Researcher: Two sequences to start from. The target is phosphoenolpyruvate--glycerone phosphotransferase from Caldanaerobius, possibly a single domain of it: MVNIVLVSHSKKMAEGLQDLLYDMVKDSVRVVAVGGLEGDSLGTDAGRILNAIEEVYTDDGVVVITDLGSAVVSAQMAINMIEDEKKRNNVRIADCPFLEGAVAAVLEASIRGKIEDVLNAAQQARDYGKIV
The binder is a nanobody of 116 residues, the first parent sequence: EVQLVESGGGQVETGGSLRLSCQASGSLSDFQALAWFRQRPGKEREFVATIEDFEGIITYGSSVKGRFTISRDNAKSTVYLQMNSLKPEDTAVYYCYAVGINYESWGQGTQVTVSS

Researcher: Where does the nanobody sit, and how far can the answers be trusted?

Modeller: Every structure and effect here is computed by a prediction model, and no experiment has confirmed any of it. Numbering runs sequentially along each chain.

The modelled site is mostly helical, with target residues Gly69, Val73, Gln76, Met77, Asn80 and Met81 forming a largely nonpolar strip with polar points. Loop residues Leu37, Thr44 and Asp45 lie at one edge, and acidic Glu83 and Glu85 at another. From the binder, CDR1 residues Gln32 and Ala35 pack against the strip. In CDR2, Glu52 hydrogen-bonds to target Ser74 and the backbone of Ala46, while Ile57 covers Leu37. In CDR3, Tyr97 reaches Met77 and Asn80, and Ile101 rests on Gly69. Framework residues Phe37, Glu46 and Phe47 add further packing.

Researcher: The first variant combines E55N, Y97Q and E104Q. Glu55 has no steady target contact, Tyr97 packs on Met77 and hydrogen-bonds to Asn80, and Glu104 makes only light contact with Gln76 and Asn80. What happens?

Modeller: The trio is expected to hurt. The model no longer places the binder confidently, so no new contacts can be read. Losing the aromatic ring over Met77 may contribute, but the three substitutions are not separated.

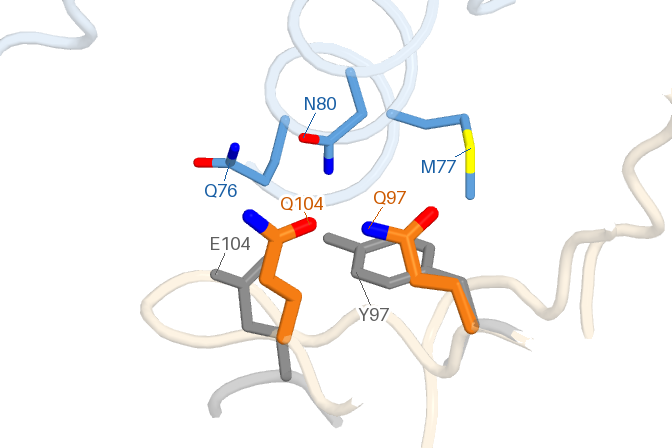
Y97Q and E104Q near target Gln76, Met77 and Asn80, laid onto the parent's pose, with old side chains gray, new ones orange and target residues blue. Here and below, any dashes link polar atoms that lie close in one sampled model; the text goes by what most predictions agree on, which may be fewer bonds.

Researcher: The parent sequence is unchanged, then. Next, E55N and E104Q return alongside I101V. Ile101 packs on target Gly69.

Modeller: This variant is predicted to destabilize the complex as well, again without a trustworthy placement. I101V is a mild trim from one nonpolar side chain to a smaller one, and the result can't be pinned on it while two other substitutions are present.

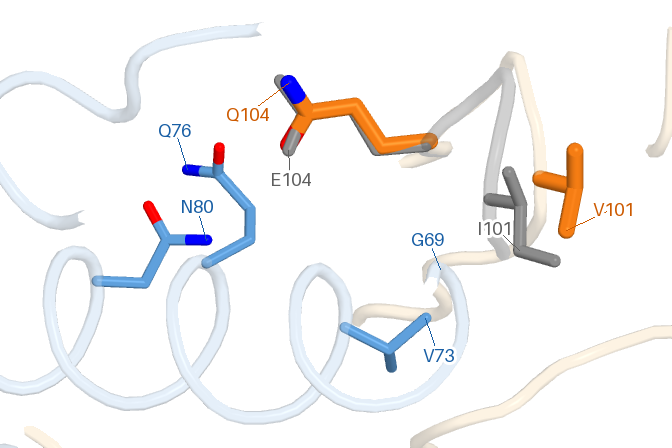
I101V and E104Q near target Gly69, Val73, Gln76 and Asn80, laid onto the parent's pose.

Researcher: Now Q32S, I57K and I101D on the same parent. Gln32 packs on Ser70 and Val73, Ile57 on Leu37, and Ile101 on Gly69.

Modeller: Expect harm here too, and no reliable pose. Two nonpolar side chains become charged where the parent had nonpolar packing, which is a plausible reason, though the shares of the three remain unknown.

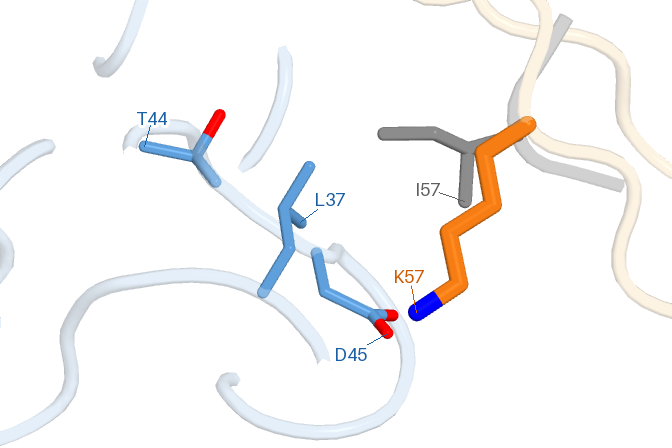
I57K near target Leu37, Thr44 and Asp45, laid onto the parent's pose.

Researcher: What about E104Q by itself? Glu104 only grazes Gln76 and Asn80.

Modeller: Even alone, it is predicted to destabilize the complex, and the pose loses confidence. Glutamine is nearly the same size as glutamate but uncharged, so the negative charge probably matters at this position, despite the light contact.

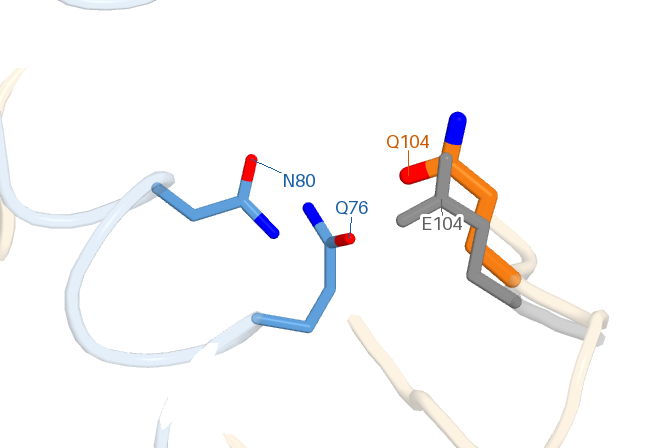
E104Q near target Gln76 and Asn80, laid onto the parent's pose.

Researcher: The parent sequence is still the starting one. Take L28D, S29F, A33G and I101V together. Leu28 and Ser29 have no steady target contact, Ala33 lightly touches Val73 and Met77, and Ile101 packs on Gly69.

Modeller: This combination is expected to help, so all four substitutions carry forward. Asp28 and Phe29 still make no steady contact, and Gly33 keeps the light touch of Ala33. Val101 gives up Gly69 for slight contact with Val73. Elsewhere, Thr50 now packs on Met81, Val99 packs on Gln76, and Glu104 hydrogen-bonds to Asn80, while Gln32 leaves Ser70. The gain may come from these shifted contacts, but no single substitution can claim it.

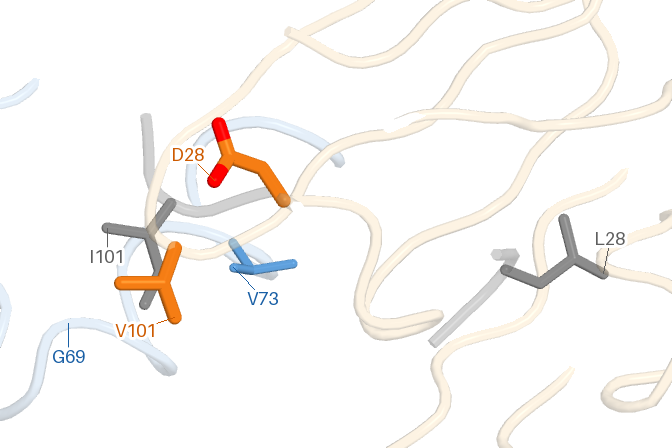
I101V and L28D, with target Gly69 and Val73 drawn.

Researcher: On that new parent sequence, try F54D. Phe54, in CDR2, has no steady target contact.

Modeller: The single substitution is predicted to stabilize the complex, and it is kept. Asp54 has no steady contact either, so the contacts don't explain the benefit.

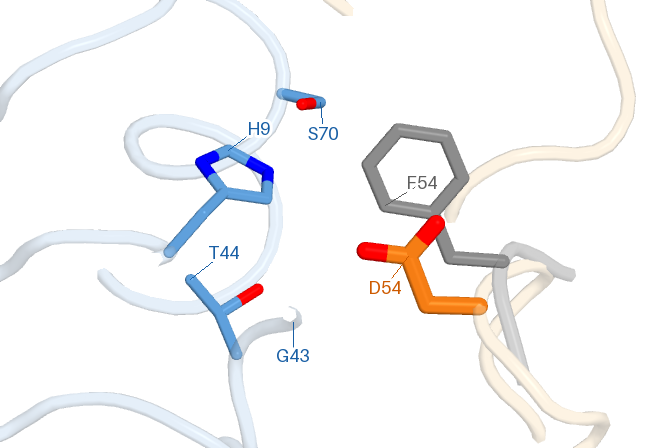
F54D, with target His9, Gly43, Thr44 and Ser70 drawn.

Researcher: Next come D54I, Y97I and E104D. Asp54 is the residue just gained. Tyr97 packs on Met77 and hydrogen-bonds to Asn80, and Glu104 packs on Gln76 and hydrogen-bonds to Asn80.

Modeller: A large loss is expected, with no dependable pose. Isoleucine at 97 cannot offer a side-chain hydrogen bond to Asn80, and aspartate at 104 keeps the charge on a shorter side chain. Either could contribute, as could D54I.

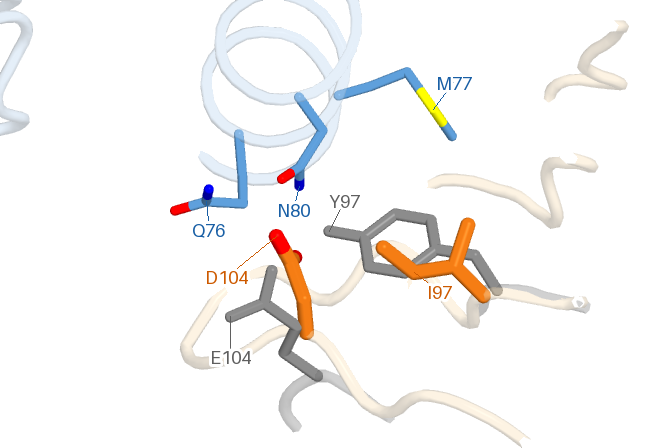
E104D and Y97I near target Gln76, Met77 and Asn80, laid onto the parent's pose.

Researcher: So the parent sequence keeps Asp54, Tyr97 and Glu104. Now Q32L, G56D and Y97Q. Gln32 packs on Val73, Gly56 has no steady contact, and Tyr97 has the same two partners as before.

Modeller: Here the model predicts a strong stabilization of the complex, and all three substitutions join the parent sequence. Leu32 loses the Val73 contact and Asp56 gains none. Gln97 gives up Met77 but keeps its hydrogen bond to Asn80. Around them, Glu52 and Val99 now pack on Met77 as Ala35 leaves it, and Glu104 adds a hydrogen bond to Gln76. Keeping a polar side chain opposite polar Asn80 likely suits position 97, but the size of the gain belongs to the set.

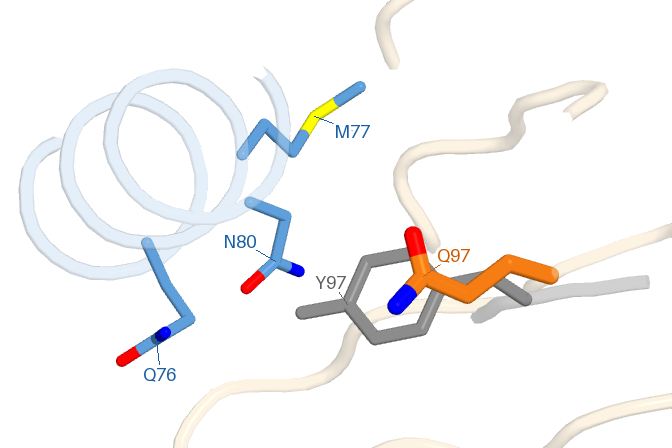
Y97Q near target Gln76, Met77 and Asn80.

Researcher: From there, D54K, V101W and E104H. Asp54 brushes Leu37, Val101 lightly touches Gly69, Val72 and Val73, and Glu104 hydrogen-bonds to Gln76 and Asn80.

Modeller: This one is expected to hurt badly. Lys54 hydrogen-bonds to the backbone of Leu42, and Trp101 touches the same three residues as lightly as valine did. His104, however, only skims Gln76 and Asn80, and Glu46 stops packing on Glu83. The lost hydrogen bonds at 104 are a likely part of the damage, though not a proven sole cause.

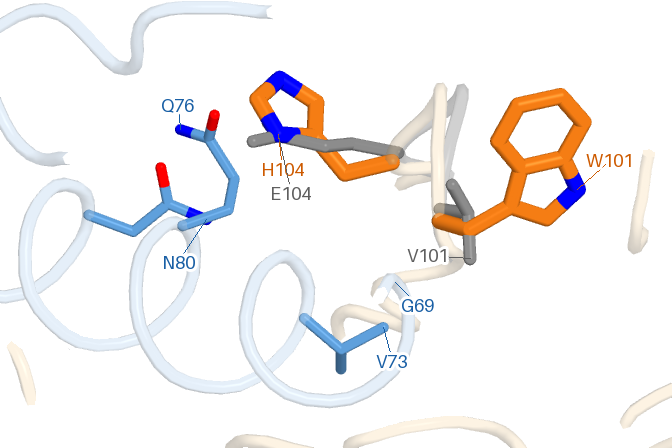
V101W and E104H near target Gly69, Val73, Gln76 and Asn80.

Researcher: The parent sequence stands. Consider I57N alone. Ile57 packs on Leu37 and Asp45.

Modeller: I57N is predicted to destabilize the complex. Asn57 gains a hydrogen bond to the backbone of Thr44 but loses the packing on both residues. Nonpolar cover over Leu37 is probably worth more here than the new polar contact.

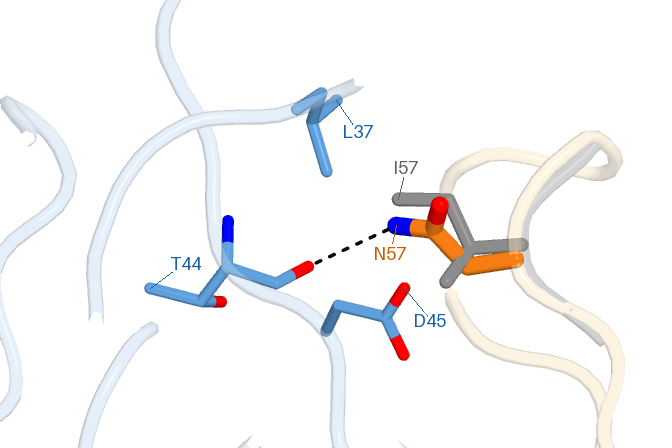
I57N near target Leu37, Thr44 and Asp45.

Researcher: Then D30S, E52D, D56G and I57T. Asp30 and Asp56 have no steady contact. Glu52 packs on Asp45 and Met77 and hydrogen-bonds to Ser74 and the backbone of Ala46. Ile57 is as before.

Modeller: Together they are expected to hurt. Asp52 keeps the hydrogen bond to Ala46 but loses Ser74 and the packing. Thr57 holds on to Leu37 and Asp45 and adds a hydrogen bond to the backbone of Thr44. Ser30 and Gly56 touch nothing steadily, and Glu46 drops its packing on Glu83. The shorter acid at 52 may simply reach less of the target, but the variant doesn't isolate it.

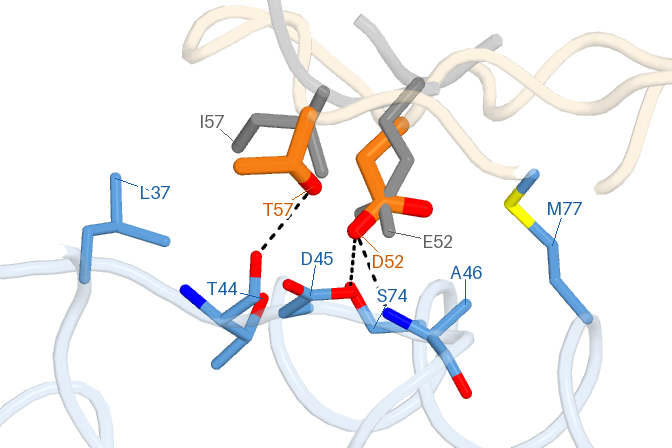
E52D and I57T near target Leu37, Thr44, Asp45, Ala46, Ser74 and Met77.

Researcher: With the parent unchanged, G33N, L34W, T59R and E104Q. Gly33 lightly touches Val73 and Met77, Leu34 touches Met77, Thr59 packs on Gly47 and Met81, and Glu104 holds its two hydrogen bonds.

Modeller: The complex is predicted to be heavily destabilized, and the placement is too uncertain to read contacts. Three of the new side chains are larger than the old, so crowding is possible, and E104Q was already unfavorable alone in the starting sequence.

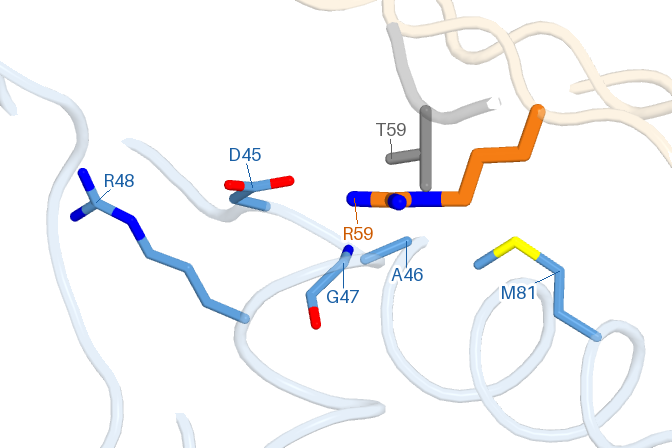
T59R, with target Asp45, Ala46, Gly47, Arg48 and Met81 drawn.

Researcher: A different set: L34V, G100Q and E104T. Leu34 lightly touches Met77, Gly100 lightly touches Val73, and Glu104 is unchanged in its role.

Modeller: Much weaker binding is expected. Val34 and Gln100 keep the same light contacts, but Thr104 loses both hydrogen bonds and only brushes Asn80. Thr59 also stops packing on Met81. The smaller, uncharged side chain at 104 is a reasonable suspect, not an isolated cause.

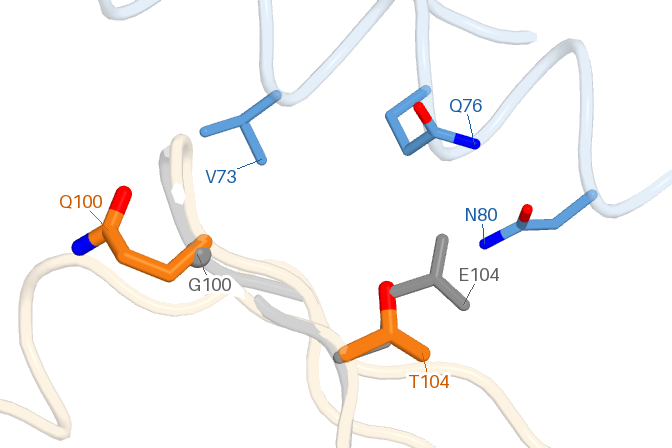
E104T and G100Q near target Val73, Gln76 and Asn80.

Researcher: Now T50V, D54F, I57K and Q97N. Thr50 packs on Met77 and Met81, Asp54 brushes Leu37, Ile57 packs on Leu37 and Asp45, and Gln97 hydrogen-bonds to Asn80.

Modeller: The set is predicted to destabilize the complex. Val50 keeps both methionines, Phe54 packs on Gly43, and Lys57 forms a salt bridge with Asp45 but leaves Leu37, which Glu55 now packs against. Asn97 barely reaches Asn80, and Glu104 loses its hydrogen bond to Gln76. The opposite charges at 57 and Asp45 apparently don't make up for the other losses.

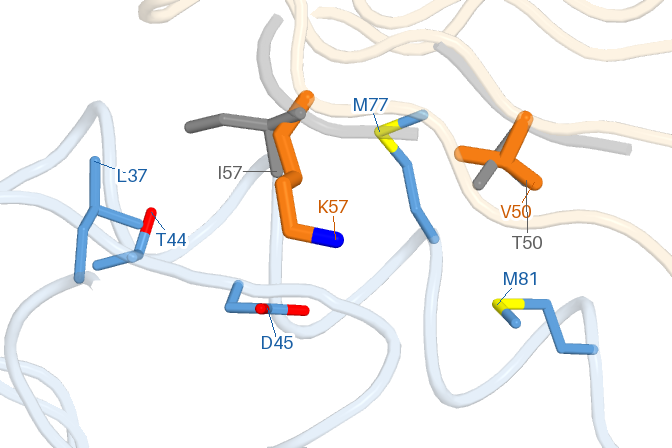
I57K and T50V near target Leu37, Thr44, Asp45, Met77 and Met81.

Researcher: And L34W, I51L, E52L and G100I on that same parent? Leu34 and Ile51 lightly touch Met77, Gly100 lightly touches Val73, and Glu52 has its full set of contacts with Asp45, Ala46, Ser74 and Met77.

Modeller: A severe loss is expected, and the pose is not reliable. Leucine at 52 cannot make the side-chain hydrogen bonds glutamate makes, a likely contributor among four substitutions.

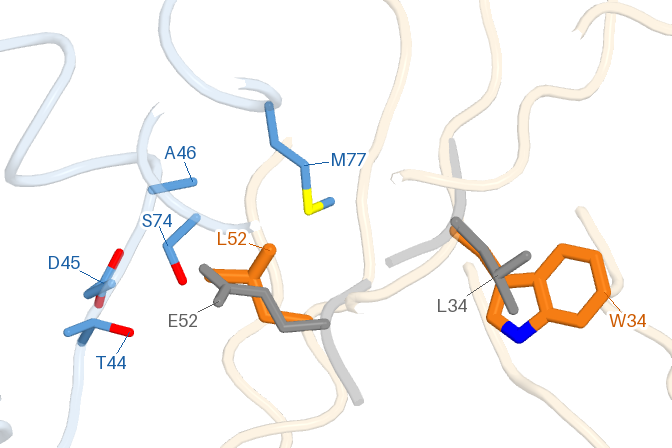
E52L and L34W near target Thr44, Asp45, Ala46, Ser74 and Met77, laid onto the parent's pose.

Researcher: Which sequence is best overall?

Modeller: The parent sequence that has stood since Q32L, G56D and Y97Q were added. It also carries L28D, S29F, A33G, F54D and I101V, and its predicted gain over the start is large: EVQLVESGGGQVETGGSLRLSCQASGSDFDFLGLAWFRQRPGKEREFVATIEDDEDIITYGSSVKGRFTISRDNAKSTVYLQMNSLKPEDTAVYYCQAVGVNYESWGQGTQVTVSS

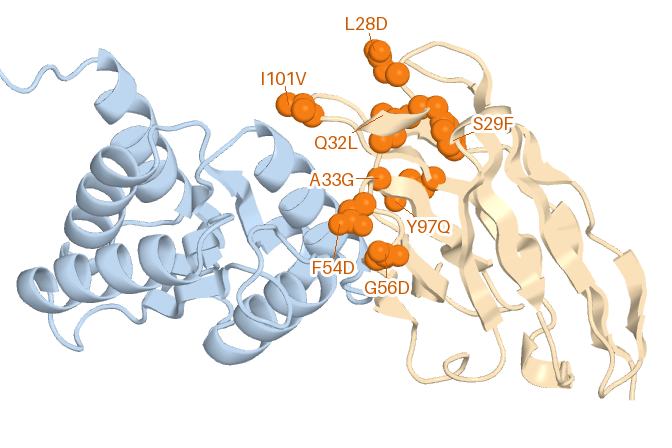
The whole final complex, with the target pale blue, the nanobody pale orange and the side chains that differ from the start shown as orange spheres.

Researcher: What does this target want from a binder?

Modeller: The predictions favor glutamate at 104, facing Gln76 and Asn80. Glutamine alone is unfavorable there, and aspartate, histidine and threonine all appear in losing sets. At 52, glutamate's length and hydrogen bonds seem to suit Ser74 and Ala46, even with acidic Asp45 close by; aspartate and leucine appear only in unfavorable combinations.

Position 57 favors a nonpolar side chain over Leu37. Asparagine alone hurts, and lysine and threonine do no better in company. At 97, a side chain that can hydrogen-bond to Asn80 looks useful: glutamine belongs to the best design, though it also appears in a losing trio, while isoleucine and asparagine occur only in losing sets.

Thr50, Thr59, Val99 and framework residues Phe37 and Phe47 supply packing around Met77, Asn80 and Met81, and Glu46 packs on Glu83. Most of these are untested, so they are better kept than called essential. Valine at 101 is compatible with the best design; aspartate and tryptophan there come only with losses.

Aspartate at 54 helps by itself for reasons the contacts don't show. The main things to avoid are removing the charge at 104, giving up the nonpolar cover at 57, and, more tentatively, adding bulk at 34, 59 or 100, where larger side chains appear only in strongly unfavorable sets.